# Meeting Arginine, Proline and an Exposed Strand: A Case Study in Molecular Recognition

The target is a DUF6265 domain-containing protein from Brevundimonas, and the binder is a 92-residue minibinder. The site poses a mixed chemical problem. One side carries a cluster of arginines, which call for negative charge. Another is nonpolar, built from proline, valine, methionine and tryptophan. Between them runs a strand whose backbone can pair with a strand of the binder. Every structure and every effect on binding described here is computed by a prediction model; none has been measured in a laboratory.

Target sequence: MIAMIAAVLLASPSPGPQSAVDLRWMEGVWRACHPGRETVETWTHASEGLLFGHSTTRRGGRLTEWEQLRIIARGGVTLYQAMPNGRDAVDFMLVDQNPQGAVFENRENDWPNVIVYEREGDVMTATIRGLEGENEPVMTWAFEPGDQTSCD

Starting design, the first parent sequence: MKVKNFKLKIKEEEWNNLSEIMKEILKRLKVKGPEAVLSYKEYIEFVDFLEENADRVWYKYLPGHITLWYKADGELYEAEFIYDPNDSVEEQ

Co-folded model of the target and the binder:
Amino acid sequence: MIAMIAAVLLASPSPGPQSAVDLRWMEGVWRACHPGRETVETWTHASEGLLFGHSTTRRGGRLTEWEQLRIIARGGVTLYQAMPNGRDAVDFMLVDQNPQGAVFENRENDWPNVIVYEREGDVMTATIRGLEGENEPVMTWAFEPGDQTSCD
Amino acid sequence: MKVKNFKLKIKEEEWNNLSEIMKEILKRLKVKGPEAVLSYKEYIEFVDFLEENADRVWYKYLPGHITLWYKADGELYEAEFIYDPNDSVEEQ
Repeated sequence: MIAMIAAVLLASPSPGPQSAVDLRWMEGVWRACHPGRETVETWTHASEGLLFGHSTTRRGGRLTEWEQLRIIARGGVTLYQAMPNGRDAVDFMLVDQNPQGAVFENRENDWPNVIVYEREGDVMTATIRGLEGENEPVMTWAFEPGDQTSCD
Repeated sequence: MKVKNFKLKIKEEEWNNLSEIMKEILKRLKVKGPEAVLSYKEYIEFVDFLEENADRVWYKYLPGHITLWYKADGELYEAEFIYDPNDSVEEQ
């Protein structure tokens, strides 16, 4: 008598350590000072394949937005997770990188579809955009180390 | 701040509820168009107005150059602002 031994593996094995992706260059406290708009974004490297982040944006000293962020390895890919004002995560997959740059994409999201971080020296630039060409709206931040004086 | 590529349409009801600073900004933009100049304070008032009244606002920042987009009534509008990045923005 052959008992039902077919255990359907409904869960994938956990991925191993994510040592191939190096995003430590993002770690730090970052401040983007723009006319009338200040964003502070913090990244902590918690372990290989895991960074925690958060940001606050102020206009005229008043908090107008905040966001929790996470970069994690899951299922053999690396995900950028955005949780605006603490809401459910929106996932963007790492699709390109260089030693100090990373591109994350979610083609199914309404907007944005692409998140780009690039670091050159002490400046880290973030850009979010859609999938279309040059004439569509973008959002950008020019971040510098957060130990600088206030924007004003 | 010099203004370039500005488009804005204000309904009569919206006009009557504007601050005096905002009314002056819009009159200047209507008359001077791409040659209009705003102080930093006027730029902030304009941006605050957009943030309160548009469906969405986007900002692209470059040294001395801000491009913004805003969406209102199903239409997308664009404005550009040019300034000296080496001076205090509050003094411009």

In the starting model, the binder's helix 3 sets Asp48 and Glu51 against the target's Arg59 and Arg37, while Tyr40 and Tyr43 rest on Pro35. Strand 3 of the binder, residues 58 to 61, lies along the target's Val138, Met139 and Thr140. Trp69 and Leu76, on neighboring strands, cover Pro137.

## 1. p.Glu52His/p.Tyr61Leu

Here p.Glu52His/p.Tyr61Leu is examined. Binding to the target is predicted to be greatly diminished by it, and the parent sequence stands. In the parent, strand 3 residue Tyr61 lies against the target's His34, Pro35 and Arg37, and its backbone hydrogen-bonds to Thr140. Helix 3 residue Glu52 only grazes Arg62. With both edits in place, the model finds no reliable placement for the binder. A likely reason is that leucine lacks the aromatic ring that tyrosine sets against proline and arginine, though the two edits are not separated.

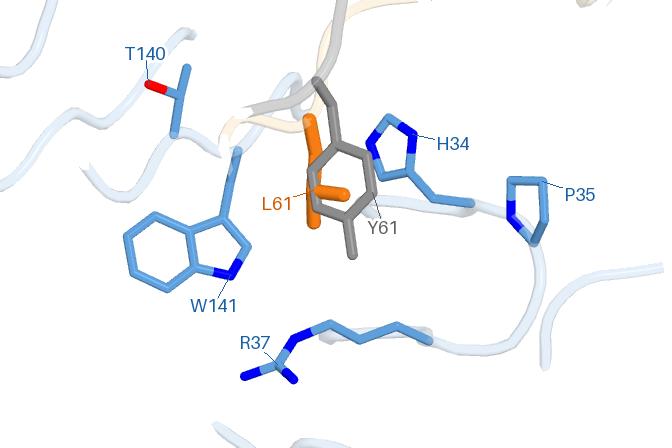
Close-up of p.Tyr61Leu with the target's His34, Pro35, Arg37, Thr140 and Trp141; the old side chain is gray, the new one orange and the target's residues blue. The close-ups each come from a single predicted structure, whose polar contacts are dashed; only those that persist from model to model count as bonds in the text.

## 2. p.Ile44Val/p.Arg56Met

For the p.Ile44Val/p.Arg56Met variant, the predicted strength of binding grows plainly, and it becomes the parent sequence. Residue 56 sits on strand 3 of the binder. Arg56 has only a passing contact with the target's Trp111, whereas Met56 rests firmly on it. On helix 3, Val44 gives up Ile44's faint touch on Pro35 and Gly36. Elsewhere, Tyr40 releases Pro35 and Gly36, while Phe6 settles on Pro35 and the backbone of Met1 pairs with that of His34. An uncharged, flexible methionine probably suits the tryptophan surface better than arginine does, but the pair was tested together.

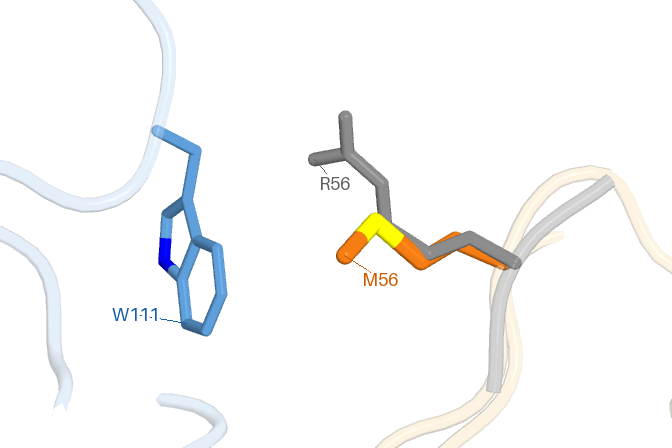
Close-up of p.Arg56Met with the target's Trp111.

## 3. p.Lys60Tyr/p.Trp69Tyr

Once p.Lys60Tyr/p.Trp69Tyr is scored, the predicted verdict is strongly detrimental, so the parent sequence is kept. Lys60, on strand 3, lies along the target's Val138 and Thr140. Trp69, on strand 4, covers Pro137 and Val138. The edited binder has no pose that the model trusts, so its new contacts cannot be read. One possible reason is that tyrosine, smaller and more polar than tryptophan, covers the proline and valine less well. The share owed to Lys60 remains open.

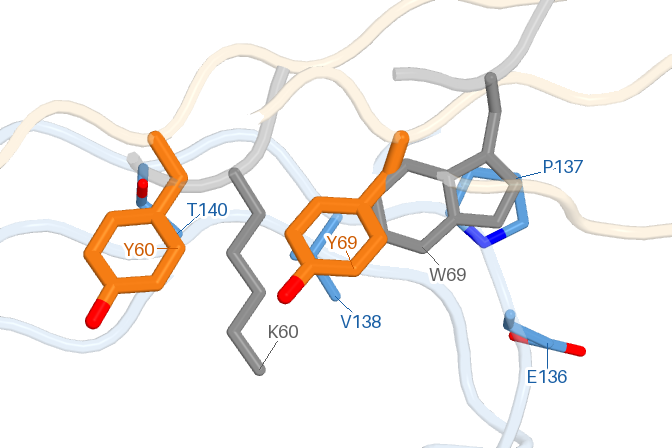
Close-up of p.Lys60Tyr and p.Trp69Tyr, laid onto the parent's pose, with the target's Glu136, Pro137, Val138 and Thr140.

## 4. p.Glu51Ser/p.Leu76Ile

Here p.Glu51Ser/p.Leu76Ile is examined. Binding to the target is predicted to be greatly diminished by it, and the parent sequence is retained. Glu51, on helix 3, forms a salt bridge with the target's Arg37 and lies against Arg59. Leu76, on strand 5, rests on Pro137. The variant's position on the target becomes uncertain. Serine is short and uncharged, so it cannot replace the salt bridge, which probably contributes to the loss. Leucine to isoleucine is a milder change, but its effect is not isolated.

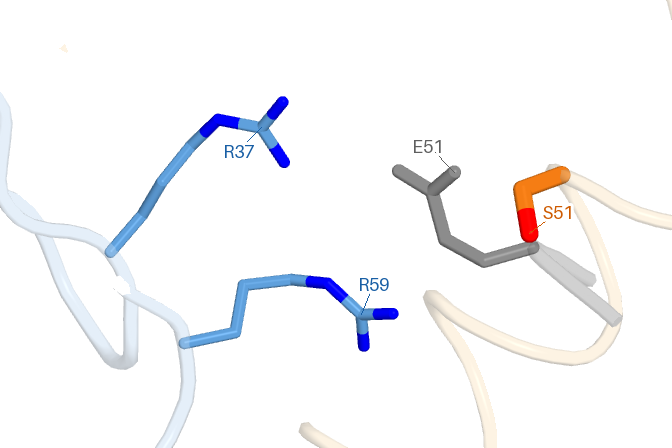
Close-up of p.Glu51Ser, laid onto the parent's pose, with the target's Arg37 and Arg59.

## 5. p.Trp58Thr/p.Pro85Glu

For the p.Trp58Thr/p.Pro85Glu variant, the predicted strength of binding grows plainly, and this variant becomes the parent sequence. On strand 3, Trp58 spreads over the target's Trp111, Pro137 and Val138. Thr58 keeps Trp111, adds Met139, and its side chain hydrogen-bonds to the backbone of Val138. Nearby, Met56 now reaches Pro137 as well, and the backbone of Tyr59 pairs with that of Val138. The small, polar threonine may help by adding a hydrogen bond that tryptophan does not make here. Residue 85, in a loop, has no steady target contact before or after, so any contribution from it is unexplained.

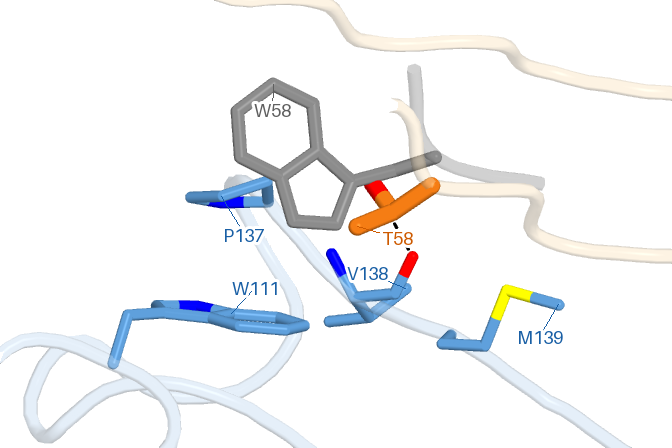
Close-up of p.Trp58Thr with the target's Trp111, Pro137, Val138 and Met139.

## 6. p.Glu51Asp/p.Lys60His

Once p.Glu51Asp/p.Lys60His is scored, the predicted verdict is strongly detrimental, and the parent sequence does not change. Glu51 still bridges to the target's Arg37 and lies on Arg59; Lys60 now rests on Thr140. The model cannot settle the edited binder on the site. Aspartate keeps the negative charge but is shorter, so it may not reach the arginines as glutamate does. Histidine at 60 could equally be involved.

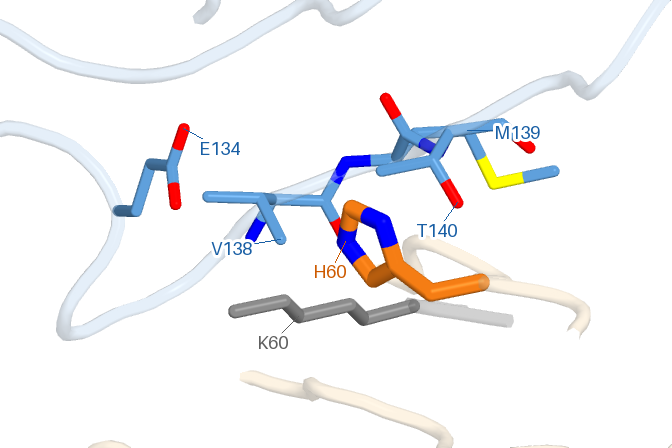
Close-up of p.Lys60His, laid onto the parent's pose, with the target's Glu134, Val138, Met139 and Thr140.

## 7. p.Val47Trp/p.Met56Asn

Here p.Val47Trp/p.Met56Asn is examined. Binding to the target is predicted to be greatly diminished by it, and the parent sequence holds. Val47, on helix 3, only skims the target's Arg59, while Met56 on strand 3 rests on Trp111 and Pro137. No dependable pose emerges for the variant. Asparagine is polar and a poor substitute for methionine on a nonpolar surface, which may explain part of the loss. The much larger tryptophan at 47 cannot be excluded as a cause.

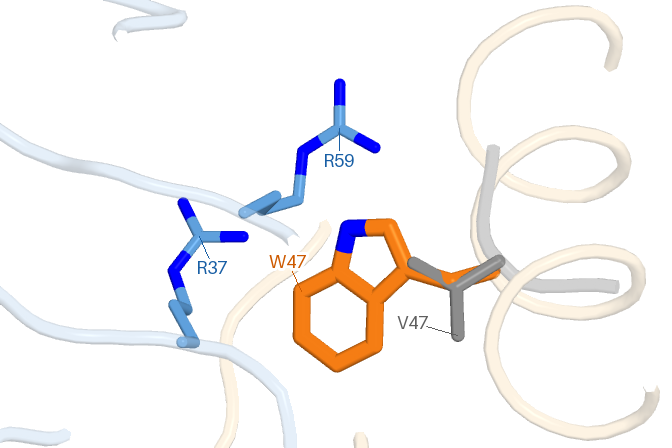
Close-up of p.Val47Trp, laid onto the parent's pose, with the target's Arg37 and Arg59.

## 8. p.Ile21Leu/p.Lys60Arg

For the p.Ile21Leu/p.Lys60Arg variant, the predicted strength of binding shrinks greatly, and the parent sequence remains. Yet the interface is still modelled. Arg60 keeps Lys60's contact with the target's Thr140 and adds Val138. Residue 21, on helix 2, has no steady contact with either side chain. Tyr40 regains Pro35 and a side-chain hydrogen bond to the backbone of Gly36, while Phe6 leaves Pro35. Charge is conserved at 60 and contacts are largely kept, so they do not explain so large a loss.

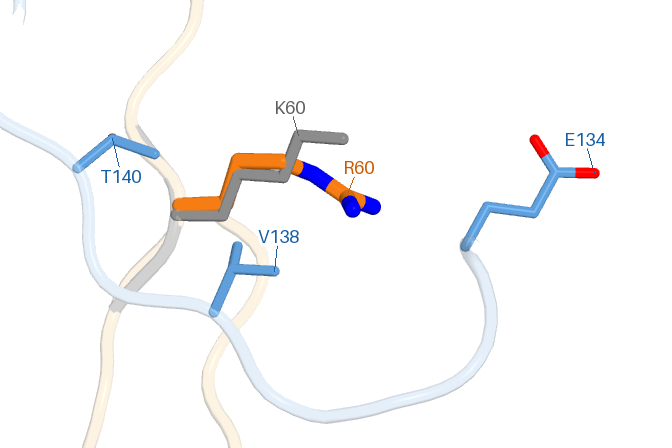
Close-up of p.Lys60Arg with the target's Glu134, Val138 and Thr140.

## 9. p.Phe6Asp/p.Glu51Gln

Once p.Phe6Asp/p.Glu51Gln is scored, the predicted verdict is strongly detrimental, and the parent sequence carries on. Phe6, on strand 1, rests on the target's Pro35, and Glu51 serves Arg37 and Arg59 from helix 3. After the edits, the binder's placement can no longer be relied on. Glutamine is close to glutamate in size but has no charge, so the salt bridge to Arg37 cannot form; this is a plausible cause. Putting a charged aspartate against proline may matter too, and the two effects are not separated.

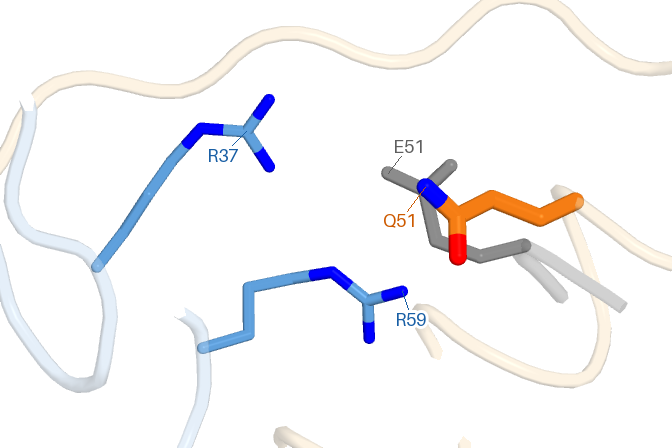
Close-up of p.Glu51Gln, laid onto the parent's pose, with the target's Arg37 and Arg59.

## 10. p.Glu51Lys/p.Lys60His

Here p.Glu51Lys/p.Lys60His is examined. Binding to the target is predicted to be greatly diminished by it, so the parent sequence persists. The edit at 51 reverses the charge on helix 3 where Glu51 pairs with the target's Arg37 and lies on Arg59. At 60, histidine replaces the lysine that rests on Thr140. The model again loses confidence in where the binder sits. Lysine would probably repel the arginines, but p.Lys60His accompanies it and may share the blame.

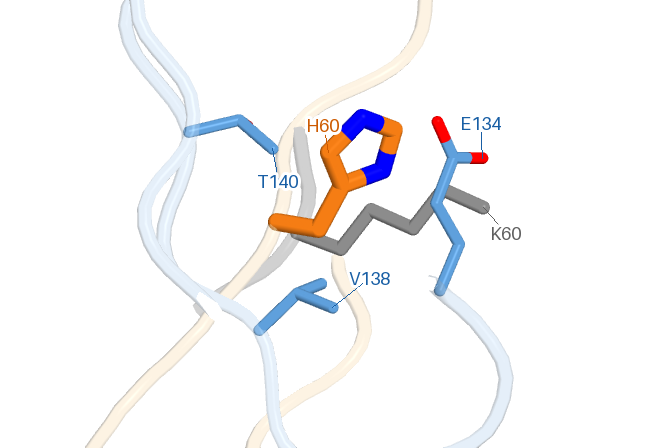
Close-up of p.Lys60His, laid onto the parent's pose, with the target's Glu134, Val138 and Thr140.

## 11. p.Lys60Tyr/p.Ile66Leu

For the p.Lys60Tyr/p.Ile66Leu variant, the predicted strength of binding shrinks greatly, and the parent sequence is unchanged. Lys60 lies on the target's Thr140, and Ile66, on strand 4, rests on Pro35. The variant yields no pose firm enough to interpret. Isoleucine and leucine are alike in size and polarity, and tyrosine could in principle still cover a strand, so the known contacts do not say which edit does the damage.

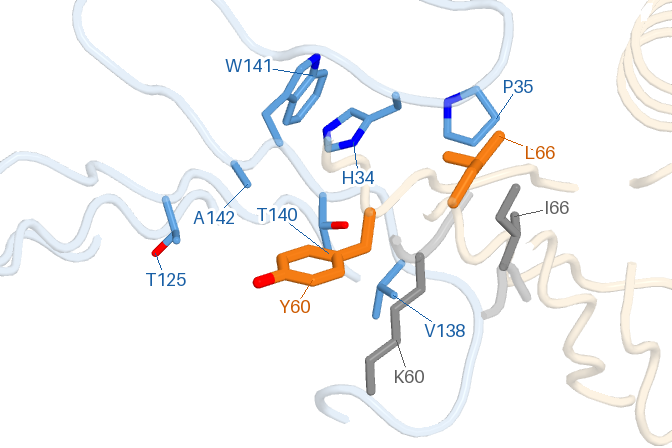
Close-up of p.Lys60Tyr and p.Ile66Leu, laid onto the parent's pose, with the target's His34, Pro35, Thr125, Val138, Thr140, Trp141 and Ala142.

## 12. p.Val47Leu/p.Tyr61Phe

Once p.Val47Leu/p.Tyr61Phe is scored, the predicted verdict is inconsequential: binding is about the same, and the parent sequence is kept. Phe61 still covers the target's His34 and Pro35, and its backbone keeps the hydrogen bond to Thr140, but it leaves Arg37. Leu47 now rests on Arg37 and Arg59, where Val47 barely met the latter. Glu51 and Glu52 gain salt bridges with Arg59, and Tyr43's side chain hydrogen-bonds to the backbone of Pro35. Against this, Tyr59 loses its backbone pairing with Val138, and Lys60 leaves Thr140. Gains and losses may simply offset each other.

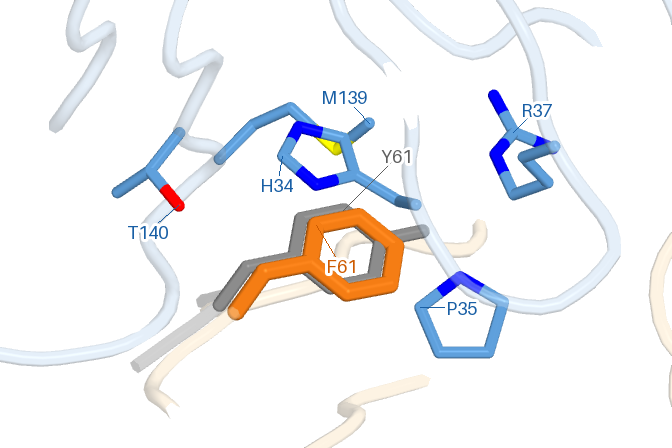
Close-up of p.Tyr61Phe with the target's His34, Pro35, Arg37, Met139 and Thr140.

## 13. p.Tyr59Phe/p.Lys60Ser

Here p.Tyr59Phe/p.Lys60Ser is examined. Binding to the target is predicted to be greatly diminished by it, and the parent sequence stays. On strand 3, Tyr59 lies against the target's Arg37 and Met139, and its backbone pairs with Val138 and Thr140. Lys60 rests on Thr140. The computed pose is too uncertain to show what replaces these contacts. Serine is much smaller than lysine and would cover less of the strand, a possible factor; the effect of removing tyrosine's hydroxyl is not isolated.

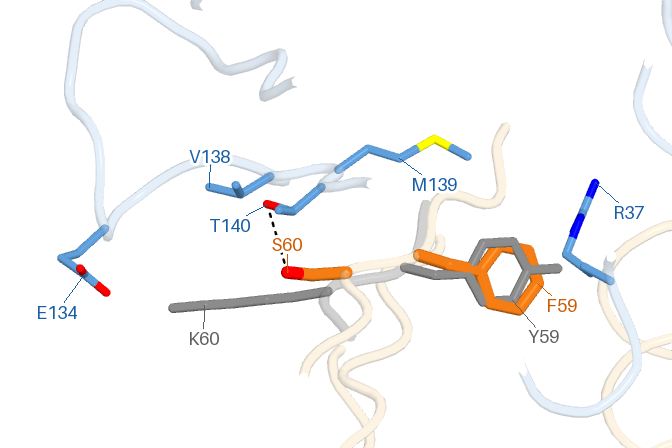
Close-up of p.Tyr59Phe and p.Lys60Ser with the target's Arg37, Glu134, Val138, Met139 and Thr140.

## 14. p.Phe6Leu/p.Thr58Phe

For the p.Phe6Leu/p.Thr58Phe variant, the predicted strength of binding persists, roughly level with the parent sequence, which is retained. Leu6 still rests on the target's Pro35. Phe58 keeps Trp111 and gains Pro137, but loses Met139 and threonine's hydrogen bond to the backbone of Val138. Met56 also leaves Pro137, and the backbone of Tyr59 no longer pairs with Val138. Phenylalanine's broad nonpolar ring may compensate for the lost hydrogen bond.

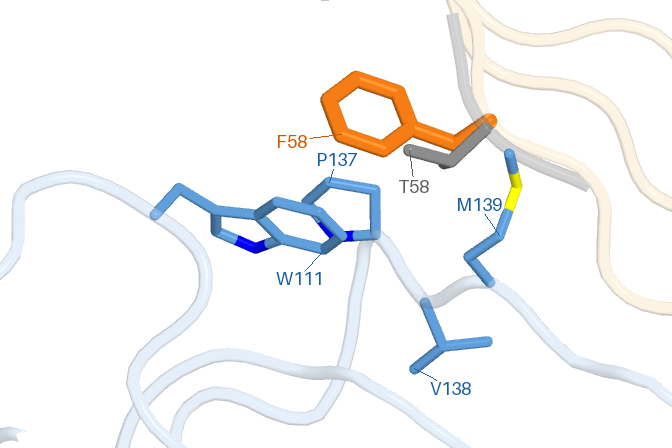
Close-up of p.Thr58Phe with the target's Trp111, Pro137, Val138 and Met139.

## 15. p.Tyr59Ser/p.Leu76Trp

Once p.Tyr59Ser/p.Leu76Trp is scored, the predicted verdict is strongly detrimental, and the parent sequence goes forward unaltered. Ser59 keeps the backbone pairing with the target's Val138 and Thr140 but loses the side-chain contacts with Arg37 and Met139. Trp76 holds Pro137 and adds Trp111, and Lys71 gains a salt bridge with Asp110. Met56 leaves Pro137, and Tyr61 leaves Arg37. Serine is probably too small to replace tyrosine's cover, and the new contacts do not make up the difference.

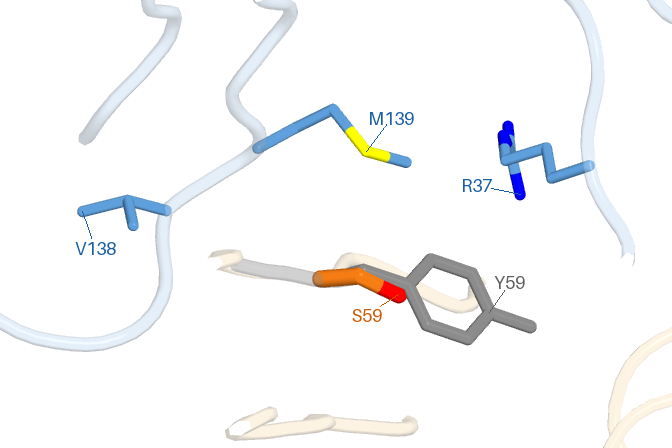
Close-up of p.Tyr59Ser with the target's Arg37, Val138 and Met139.

## 16. p.Thr58Val/p.Tyr83Val

Here p.Thr58Val/p.Tyr83Val is examined. Binding to the target is predicted to be greatly diminished by it, and the parent sequence remains in place. Thr58 touches the target's Trp111 and Met139 and hydrogen-bonds to the backbone of Val138; Tyr83, in a loop, rests on Pro35. The model no longer places the binder with confidence. Valine has neither threonine's hydrogen-bonding group nor the broad ring of phenylalanine, which may be why it serves poorly at 58. The loss of Tyr83's aromatic ring is an equally open explanation.

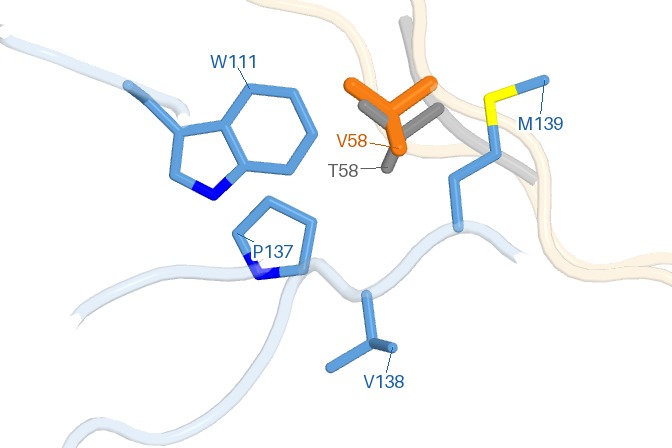
Close-up of p.Thr58Val with the target's Trp111, Pro137, Val138 and Met139.

## 17. p.Val44Ile/p.Ala72Val

For the p.Val44Ile/p.Ala72Val variant, the predicted strength of binding grows plainly, and it becomes the parent sequence. Val44, on helix 3, has no steady contact; Ile44 rests on the target's Gly36 and Gly60. Val47 now meets Arg59, and Glu51 adds a salt bridge to it. In exchange, Tyr43 leaves Pro35, and Tyr59 loses its backbone pairing with Val138. The larger isoleucine probably fills space over the glycines that valine leaves empty. Residue 72, on strand 4, touches nothing steadily in either form, so its part is unknown.

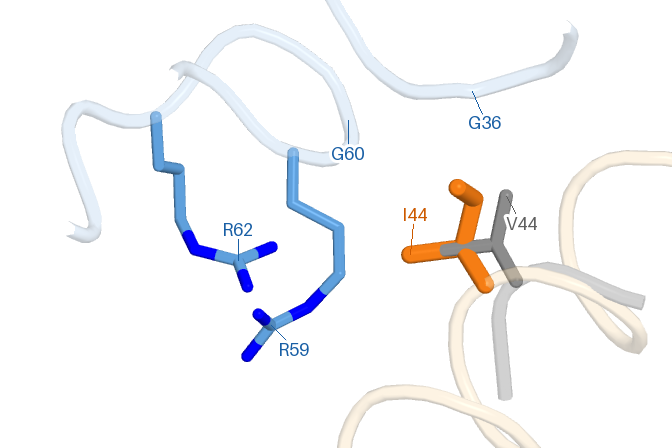
Close-up of p.Val44Ile with the target's Gly36, Arg59, Gly60 and Arg62.

## The best design and what this target wants

The last parent sequence is the best overall, with predicted binding far stronger than that of the starting design. It differs from the start by Met56, Thr58, Val72 and Glu85.

Best design: MKVKNFKLKIKEEEWNNLSEIMKEILKRLKVKGPEAVLSYKEYIEFVDFLEENADMVTYKYLPGHITLWYKVDGELYEAEFIYDENDSVEEQ

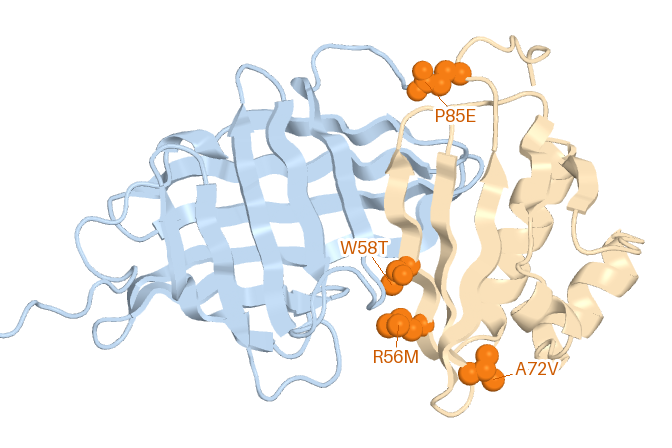
The whole complex, with the target pale blue, the binder pale orange and the side chains that differ from the start shown as orange spheres.

The predictions favor a binder that answers each part of the site in kind. Facing the target's Arg37 and Arg59, position 51 wants glutamate: aspartate, serine, glutamine and lysine all accompany large predicted losses, though always beside a second edit. Asp48, never varied, adds charge toward Arg59 and Arg62.

Over Trp111 and Pro137, position 56 favors methionine over arginine or asparagine. Position 58 accepts threonine or phenylalanine, while valine appears in a failed pair. Trp69 and Leu76 cover Pro137 and are best left alone, on limited evidence.

Along the strand, Tyr59 should keep its large aromatic side chain, since serine preserves the backbone pairing yet accompanies a large loss. Position 61 wants an aromatic ring over Pro35; phenylalanine is tolerated, leucine probably not. Lys60 is best kept: tyrosine, histidine, arginine and serine all appear in much weaker pairs, for reasons the contacts leave unclear.

Around Pro35 and the glycines, nonpolar side chains suit positions 6 and 44, with isoleucine favored at 44. Above all, the predictions advise against positive charge facing the arginines, polar groups on the tryptophan and proline surface, and small side chains where the central strand needs cover.